# Designing a nanobody against the transcriptional regulator Xre

The target is the HTH-type transcriptional regulator Xre from Clostridium, possibly a single domain of it.

Target sequence: MIKNNLKKLRGDLSQKTIADYVGITQQQYSNIERGDRIPSFGVALKLSHFFKKPIEEIFFTIIDNKQLSRTKRREAI

Starting nanobody, numbered sequentially along the chain: QVQLVESGGGLVQAGGSLRLSCTASGRTSSVDRMAWFRQAPGKERDRVSAILLHLGLTWYHDSVKGRFTISRDNAKNTVYLQMNSLKPEDTAVYYCAAWEYEGDGTESDYAYWGQGTQVTVSS

Predicted starting complex, target first:
Amino acid sequence: MIKNNLKKLRGDLSQKTIADYVGITQQQYSNIERGDRIPSFGVALKLSHFFKKPIEEIFFTIIDNKQLSRTKRREAI
Amino acid sequence: QVQLVESGGGLVQAGGSLRLSCTASGRTSSVDRMAWFRQAPGKERDRVSAILLHLGLTWYHDSVKGRFTISRDNAKNTVYLQMNSLKPEDTAVYYCAAWEYEGDGTESDYAYWGQGTQVTVSS
Repeated sequence: MIKNNLKKLRGDLSQKTIADYVGITQQQYSNIERGDRIPSFGVALKLSHFFKKPIEEIFFTIIDNKQLSRTKRREAI
Repeated sequence: QVQLVESGGGLVQAGGSLRLSCTASGRTSSVDRMAWFRQAPGKERDRVSAILLHLGLTWYHDSVKGRFTISRDNAKNTVYLQMNSLKPEDTAVYYCAAWEYEGDGTESDYAYWGQGTQVTVSS
């Protein structure tokens, strides 16, 4: 399952504003924001440019968070 | 971390023009989304206009479209609001604000605010 933080990043902007920049309908953007649809790479890249964030800071998986790269943080205690 | 200083407010007659400036200082590399807000007495603050500095994309409240123009000078870390065809209902304290994208995660929000500059439009 791929999660995203688009709603938080969008904040006070309308979904239409972002959809217009990306070149998709507002409903398509809404589906992506809710997690009902995975964006194409082209759409993900435009979202990355819009928010000035790397794609992996916008879209991520819960599985990647759980065990795979658990490097010890210095302050685990 | 980021300080915002507005200037350019004042008293003007209806139909007149003013240009507001907002200069950012401090850790400005993290600043991209900026906005002008206004607050009339007894009312909530409303976003008047916003800009993404890296893209130059702009947005306007419907009540100011065609009359107000937000712009940037990234070399000076400055954002402007050109206000033309001013009306008495534009009277308010105008605030510059900057959005924080930091990964503290609790809320993406306008974290930095100027002190405000008064704009008064007399009829």

Every structure and outcome described here is a computational prediction, not a measurement.

## Step 1: Y101S+S108D

In the binder's CDR3, Tyr101 packs against target Leu9 and Lys53, and its backbone hydrogen-bonds to the latter. Ser108 has no steady contact. What happens when one shrinks and the other becomes acidic?

Result: Predicted binding is much weaker, and the starting design remains the running best. The variant has no reliable placement on the target, possibly because serine cannot replace the ring's packing.

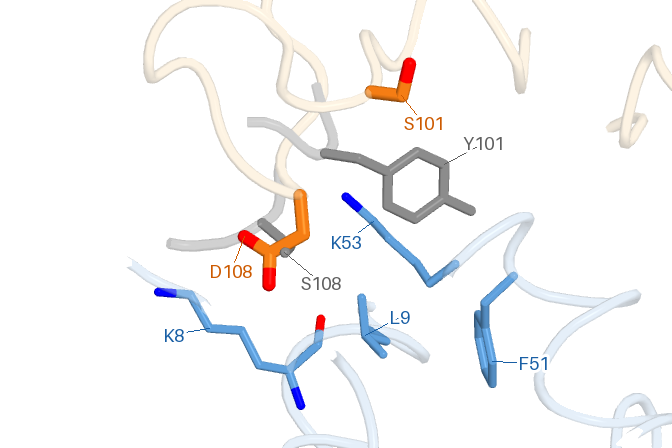
Y101S+S108D near target Lys8, Leu9, Phe51 and Lys53, with old side chains gray, new ones orange and target residues blue. Each close-up shows one of several predicted models, with close polar atoms joined by dashes; some don't hold up in repeat predictions, and the text doesn't count them.

## Step 2: R33F+L55M

Arg33 in CDR1 hydrogen-bonds to the backbone of target Leu9 and Arg10, forms a salt bridge with Asp12 and packs against Leu13. Leu55 in CDR2 rests on target Tyr21 and Phe50. How do phenylalanine and methionine compare?

Result: The modelled interface deteriorates sharply, leaving no dependable pose. Phenylalanine offers neither charge nor side-chain hydrogen bonds, a plausible cause.

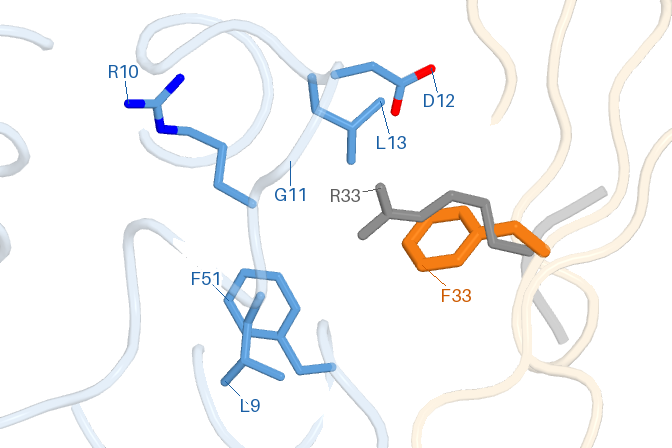
R33F, overlaid on the earlier pose, with target Leu9, Arg10 and Asp12.

## Step 3: R33G+Y110V

Like the binder's Arg33, Tyr110 in CDR3 engages target Asp12, in its case through packing and a hydrogen bond. What if both become smaller?

Result: The pair is predicted to be damaging, and the binder's position becomes uncertain. Target Asp12 probably misses its two polar partners.

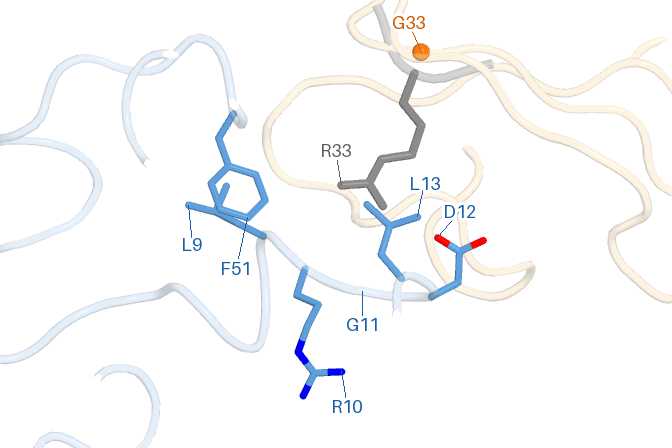
R33G, overlaid on the earlier pose, with target Leu9, Arg10 and Asp12.

## Step 4: R33Y+G105K

Binder Arg33 grips target residues from Leu9 to Leu13, while Gly105 in CDR3 only grazes target Lys8. What do tyrosine and lysine bring?

Result: Predicted binding is far weaker, with no settled pose. Tyrosine can donate a hydrogen bond but cannot replace a salt bridge, and the added lysine may repel target Lys8.

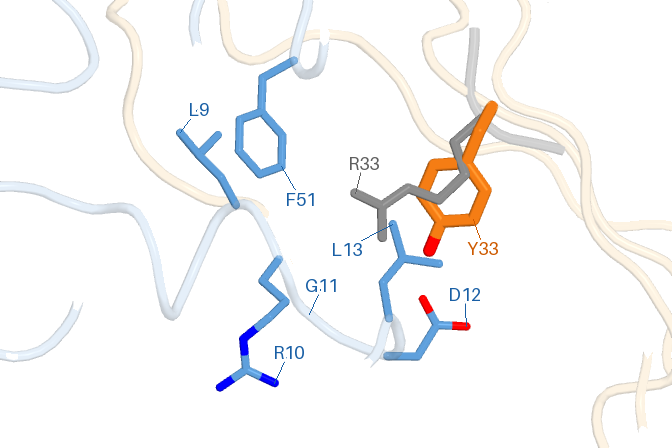
R33Y, overlaid on the earlier pose, with target Leu9, Arg10 and Asp12.

## Step 5: L52S+L57I

These CDR2 leucines both pack against target Phe50, and Leu57 also meets target Tyr21. How does a serine and isoleucine pairing fare?

Result: It is predicted to be severely damaging, and no convincing complex forms. A small polar serine may suit this oily patch poorly, though the two effects cannot be separated.

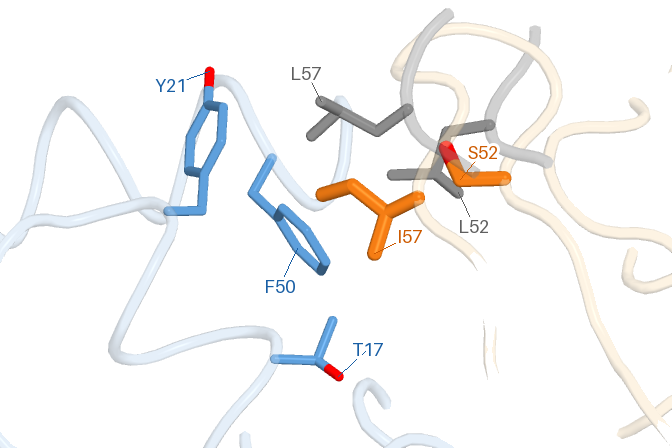
L52S+L57I beside target Thr17, Tyr21 and Phe50.

## Step 6: L55V+S108G

Binder Leu55 lies on target Tyr21 and Phe50, while Ser108 has no lasting partner. What follows from shortening both?

Result: The modelled interface deteriorates. Val55 keeps target Tyr21 but trades Phe50 for His49, perhaps for lack of reach, and Gly108 stays unengaged. Binder Trp59 loses target Leu13 and Thr17, while Gly105 and Thr106 pick up target Lys53 and Asn5, respectively.

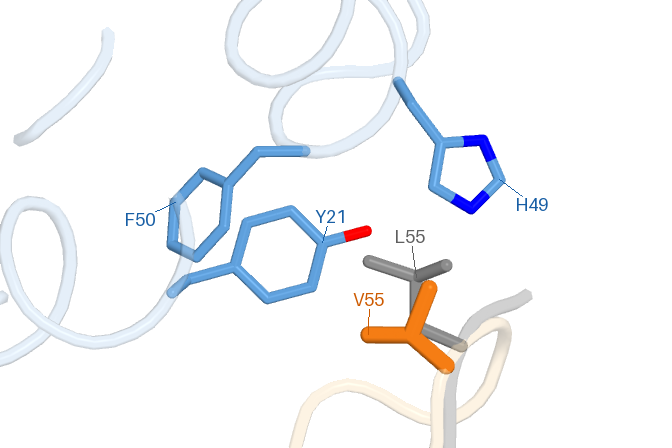
L55V beside target Tyr21, His49 and Phe50.

## Step 7: L52V+W59T

In CDR2, Leu52 packs against target Phe50. Trp59 covers target Leu13, Thr17 and Phe50 and hydrogen-bonds to Thr17. What do smaller, beta-branched residues do here?

Result: Predicted binding is much stronger, and this becomes the running best. Val52 only brushes target Leu13 and Phe50, and Thr59 brushes Leu13 and Thr17. These lighter contacts do not explain the gain, though removing bulk may let the binder seat more comfortably.

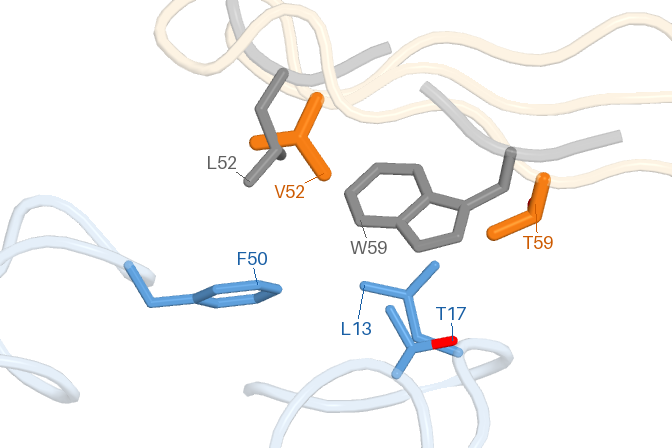
L52V+W59T beside target Leu13, Thr17 and Phe50.

## Step 8: L55M+G105L

With L52V+W59T carried forward, binder Leu55 touches target Tyr21, His49 and Phe50, and Gly105 has no steady contact. How are methionine and leucine received?

Result: The modelled interface deteriorates greatly. Met55 retains target Tyr21 and Phe50 but not His49, and Leu105 skims target Lys8. Such modest contact changes leave the large drop unexplained.

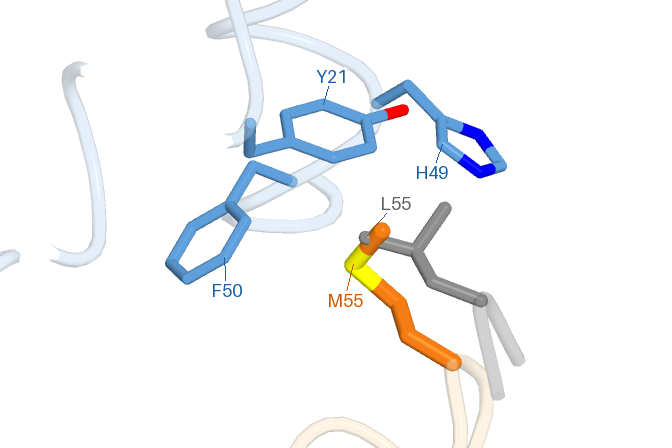
L55M beside target Tyr21, His49 and Phe50.

## Step 9: H54G+E102L

His54 in CDR2 hydrogen-bonds to the backbone of target His49 and packs against Lys52. Glu102 in CDR3 has no regular partner. What if they become glycine and leucine?

Result: Predicted binding is far weaker, without a trustworthy pose. Glycine removes both histidine contacts, which may have anchored CDR2.

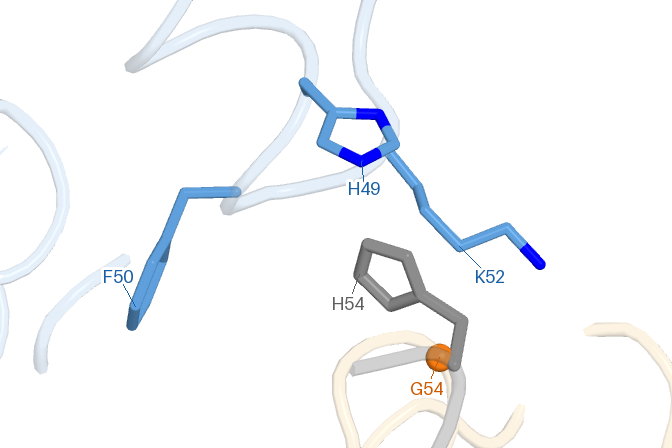
H54G, overlaid on the earlier pose, with target His49, Phe50 and Lys52.

## Step 10: L57F+G105R

Binder Leu57 now packs against target Thr17, and Gly105 remains free. What is the effect of two larger side chains?

Result: They are predicted to be damaging, even though Phe57 reaches target Tyr21 and Phe50, and Arg105 meets target Phe60. The contacts give no clear reason, but ring bulk or a less flexible CDR3 could contribute.

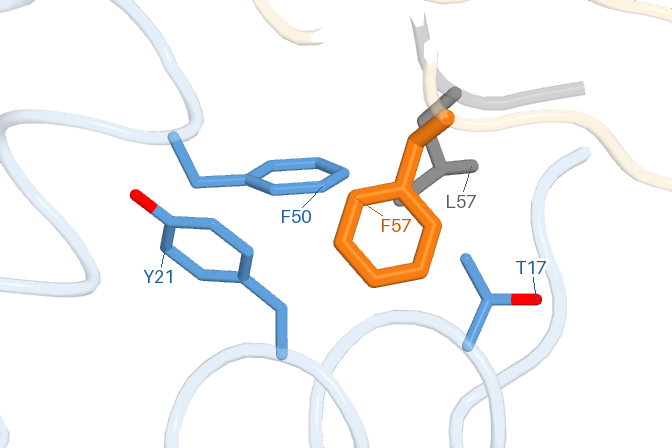
L57F beside target Thr17, Tyr21 and Phe50.

## Step 11: H54W+S108W

Binder His54 bonds to the backbone of target His49 and leans on Lys52, while Ser108 just grazes target Lys8. How do two tryptophans fare?

Result: The modelled interface deteriorates badly, and the pose is unresolved. Tryptophan can donate a hydrogen bond, but probably not with histidine's fit.

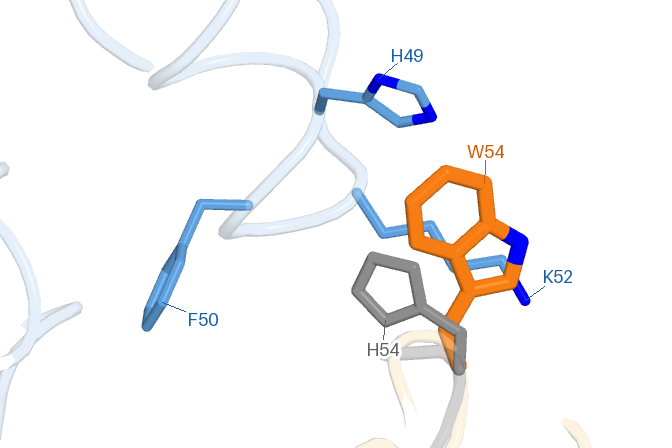
H54W beside target His49, Phe50 and Lys52.

## Step 12: R33Y+V52I

Binder Arg33 still holds target Leu9, Arg10, Asp12 and Leu13, and Val52 lightly touches target Leu13 and Phe50. What do tyrosine and isoleucine do in this background?

Result: Predicted binding is much weaker, with no clear placement. As in step 4, losing arginine's polar network is the likelier cause.

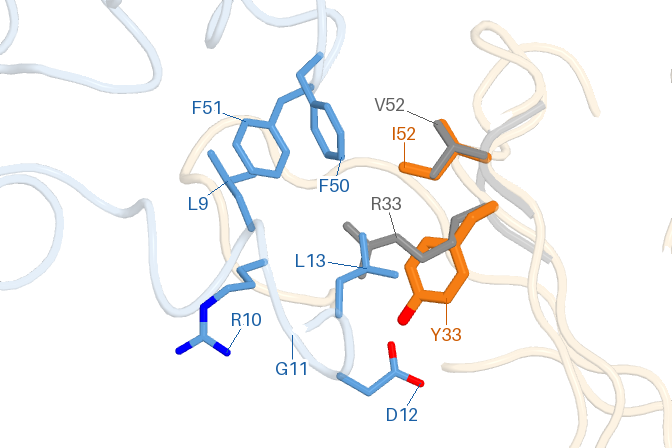
R33Y+V52I, overlaid on the earlier pose, with target Asp12, Leu13 and Phe50.

## Step 13: R33K+W99Y

Binder Arg33 pairs with target Asp12 and the nearby backbone, and Trp99 in CDR3 packs against target Gly11. What if one stays positive and the other aromatic?

Result: The pair is predicted to be highly damaging, and no firm pose emerges. Lysine may be unable to bridge several acceptors as arginine's flat guanidinium does, and tyrosine may cover Gly11 less well.

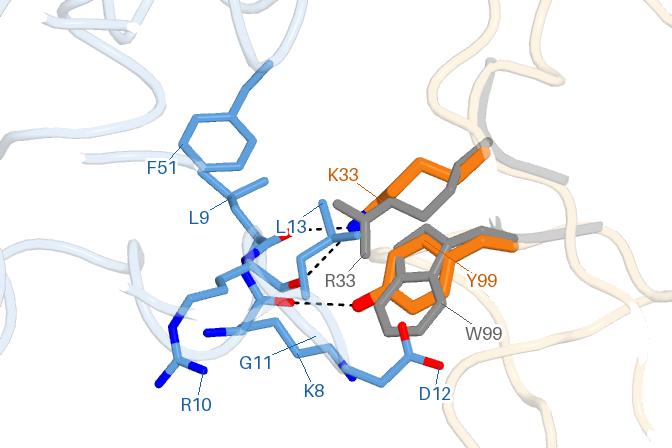
R33K+W99Y beside target Leu9, Arg10, Gly11 and Asp12.

## Step 14: L57I+E102G

Binder Leu57 rests on target Thr17, and Glu102 has no steady contact. What comes of moving the leucine's branch and removing the glutamate's side chain?

Result: The modelled interface improves, giving a new running best. Ile57 packs against target Tyr21 and Phe50, and the backbones of binder Gly102 and Gly103 hydrogen-bond to target Lys8. Glycine may let CDR3 bend toward that lysine, though neither substitution is tested alone. L57I also appears in step 5, so its partner or background evidently matters.

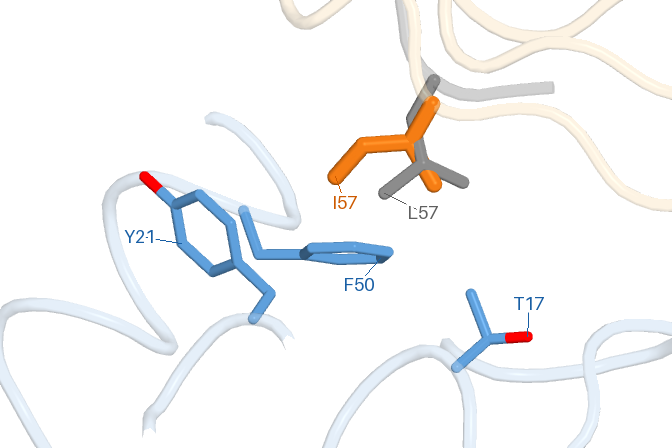
L57I beside target Thr17, Tyr21 and Phe50.

## Step 15: Y101K+G103K

With L57I+E102G also carried forward, binder Tyr101 packs against target Leu9, Phe51 and Lys53, and the Gly103 backbone bonds to target Lys8. What do two lysines change?

Result: Predicted binding is far weaker. Lys101 sits near target Lys52, suggesting repulsion on top of lost packing, and Lys103 has no steady contact. Binder Asp32 leaves target Lys52, and His54 swaps packing on target Phe50 for a bond to its backbone.

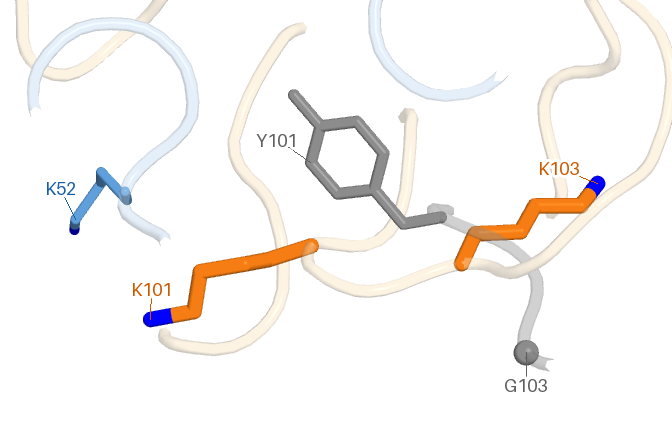
Y101K+G103K near target Lys52, with the earlier binder overlaid on the new pose.

## Step 16: D32E+S108P

Asp32 in CDR1 packs against target Lys52, and binder Ser108 grazes target Lys8. How do a longer acid and a rigid proline behave?

Result: The modelled interface deteriorates. Glu32 only skims target Phe51 and Lys53, and binder His54 shifts as in step 15. Pro108 packs against target Lys8, but binder Gly103 and Thr106 lose their backbone bonds to it, perhaps because proline reshapes the loop.

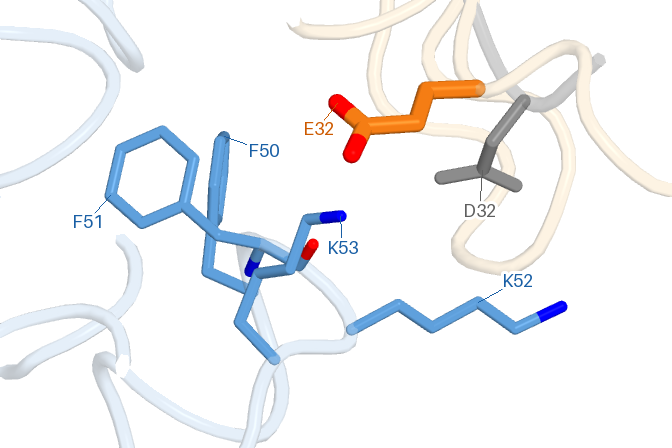
D32E beside target Phe50, Phe51, Lys52 and Lys53.

## Step 17: E107D+Y110F

In CDR3, Glu107 brushes target Lys8, while Tyr110 packs against and hydrogen-bonds to target Asp12. What does trimming a methylene and a hydroxyl do?

Result: It is predicted to be strongly damaging. Asp107 still brushes Lys8, and Phe110 packs against Asp12 without the hydrogen bond. Binder Gly103 and Thr106 also release Lys8, so the hydroxyl may help position the whole loop.

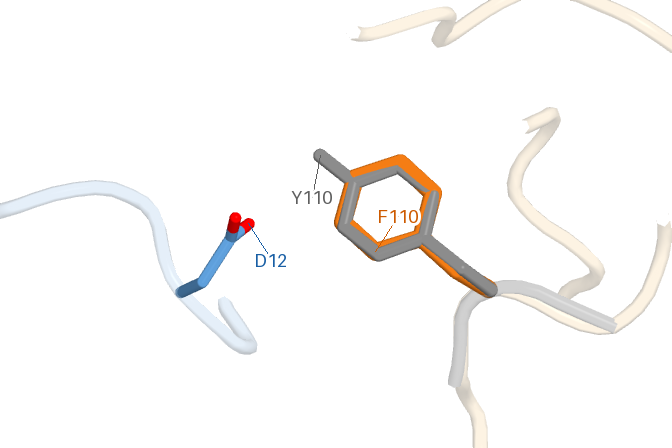
Y110F near target Asp12, with the earlier binder overlaid on the new pose.

## Step 18: R33S+L55Y

Binder Arg33 retains its network around target Asp12, and Leu55 packs against target Tyr21 and Phe50. How do serine and tyrosine perform?

Result: Predicted binding is much weaker, with no credible pose. Serine is uncharged and probably too short to reach arginine's partners, while tyrosine may crowd the aromatic patch.

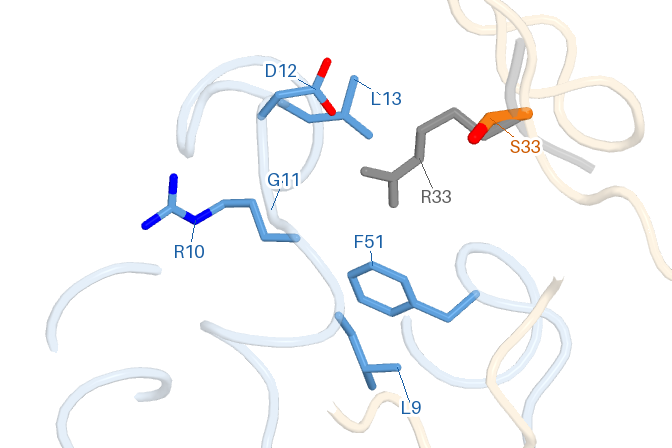
R33S, overlaid on the earlier pose, with target Leu9, Arg10 and Asp12.

## Step 19: H54L+S108E

Binder His54 bonds to the backbone of target His49 and packs against Phe50 and Lys52. Ser108 lightly touches target Lys8. What do leucine and glutamate offer?

Result: The modelled interface deteriorates steeply, and the binder finds no definite position. Leucine's side chain cannot hydrogen-bond, again suggesting that histidine's polar contact matters.

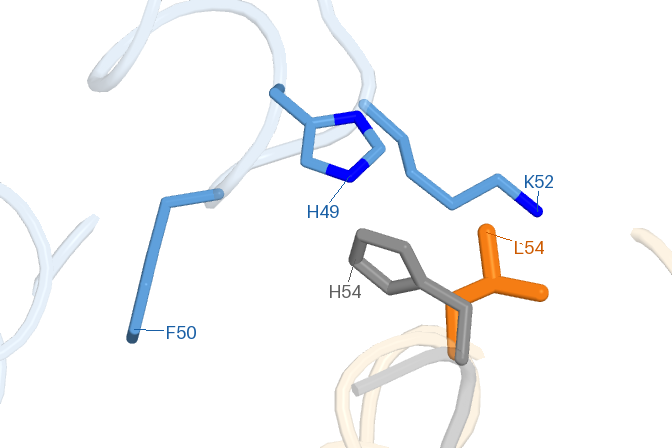
H54L, overlaid on the earlier pose, with target His49, Phe50 and Lys52.

## The final design

The overall best comes from step 14 and carries L52V+L57I+W59T+E102G. Its interface is modelled with confidence, and its predicted binding is much stronger than the starting design's.

Final sequence: QVQLVESGGGLVQAGGSLRLSCTASGRTSSVDRMAWFRQAPGKERDRVSAIVLHLGITTYHDSVKGRFTISRDNAKNTVYLQMNSLKPEDTAVYYCAAWEYGGDGTESDYAYWGQGTQVTVSS

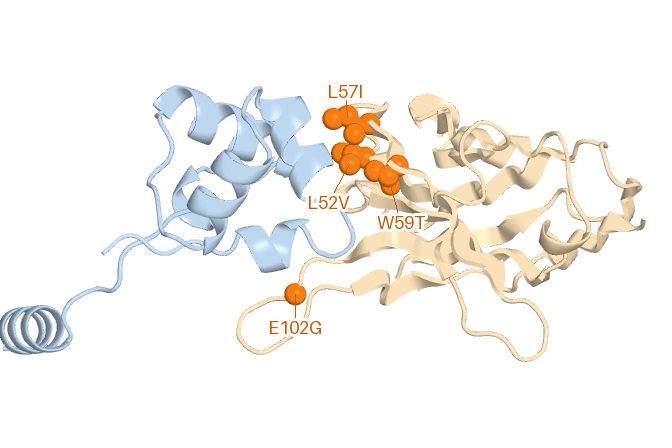
The final complex, with the target pale blue, the binder pale orange and the substituted side chains as orange spheres.

## What this target wants

Because substitutions come in pairs, preferences at single positions are inferences. Around target Asp12, the predictions favor binder Arg33 and Tyr110 with its hydroxyl. Framework Arg47, never varied, adds another salt bridge there, and Trp99 covers target Gly11. Every variant replacing Arg33 fares worse, even with lysine.

At target Tyr21 and Phe50, they favor medium aliphatic side chains, binder Leu55 and Ile57, flanked by compact Val52 and Thr59. Binder His54 supplies a hydrogen bond to the backbone of target His49, and Asp32 rests on target Lys52.

In CDR3, they favor aromatic Tyr101 against target Leu9, Phe51 and Lys53, and a flexible loop whose Gly102, Gly103 and Thr106 backbones reach target Lys8. They disfavor added positive charge near the target's lysines, extra bulk in CDR2, and substitutions that disturb those backbone bonds.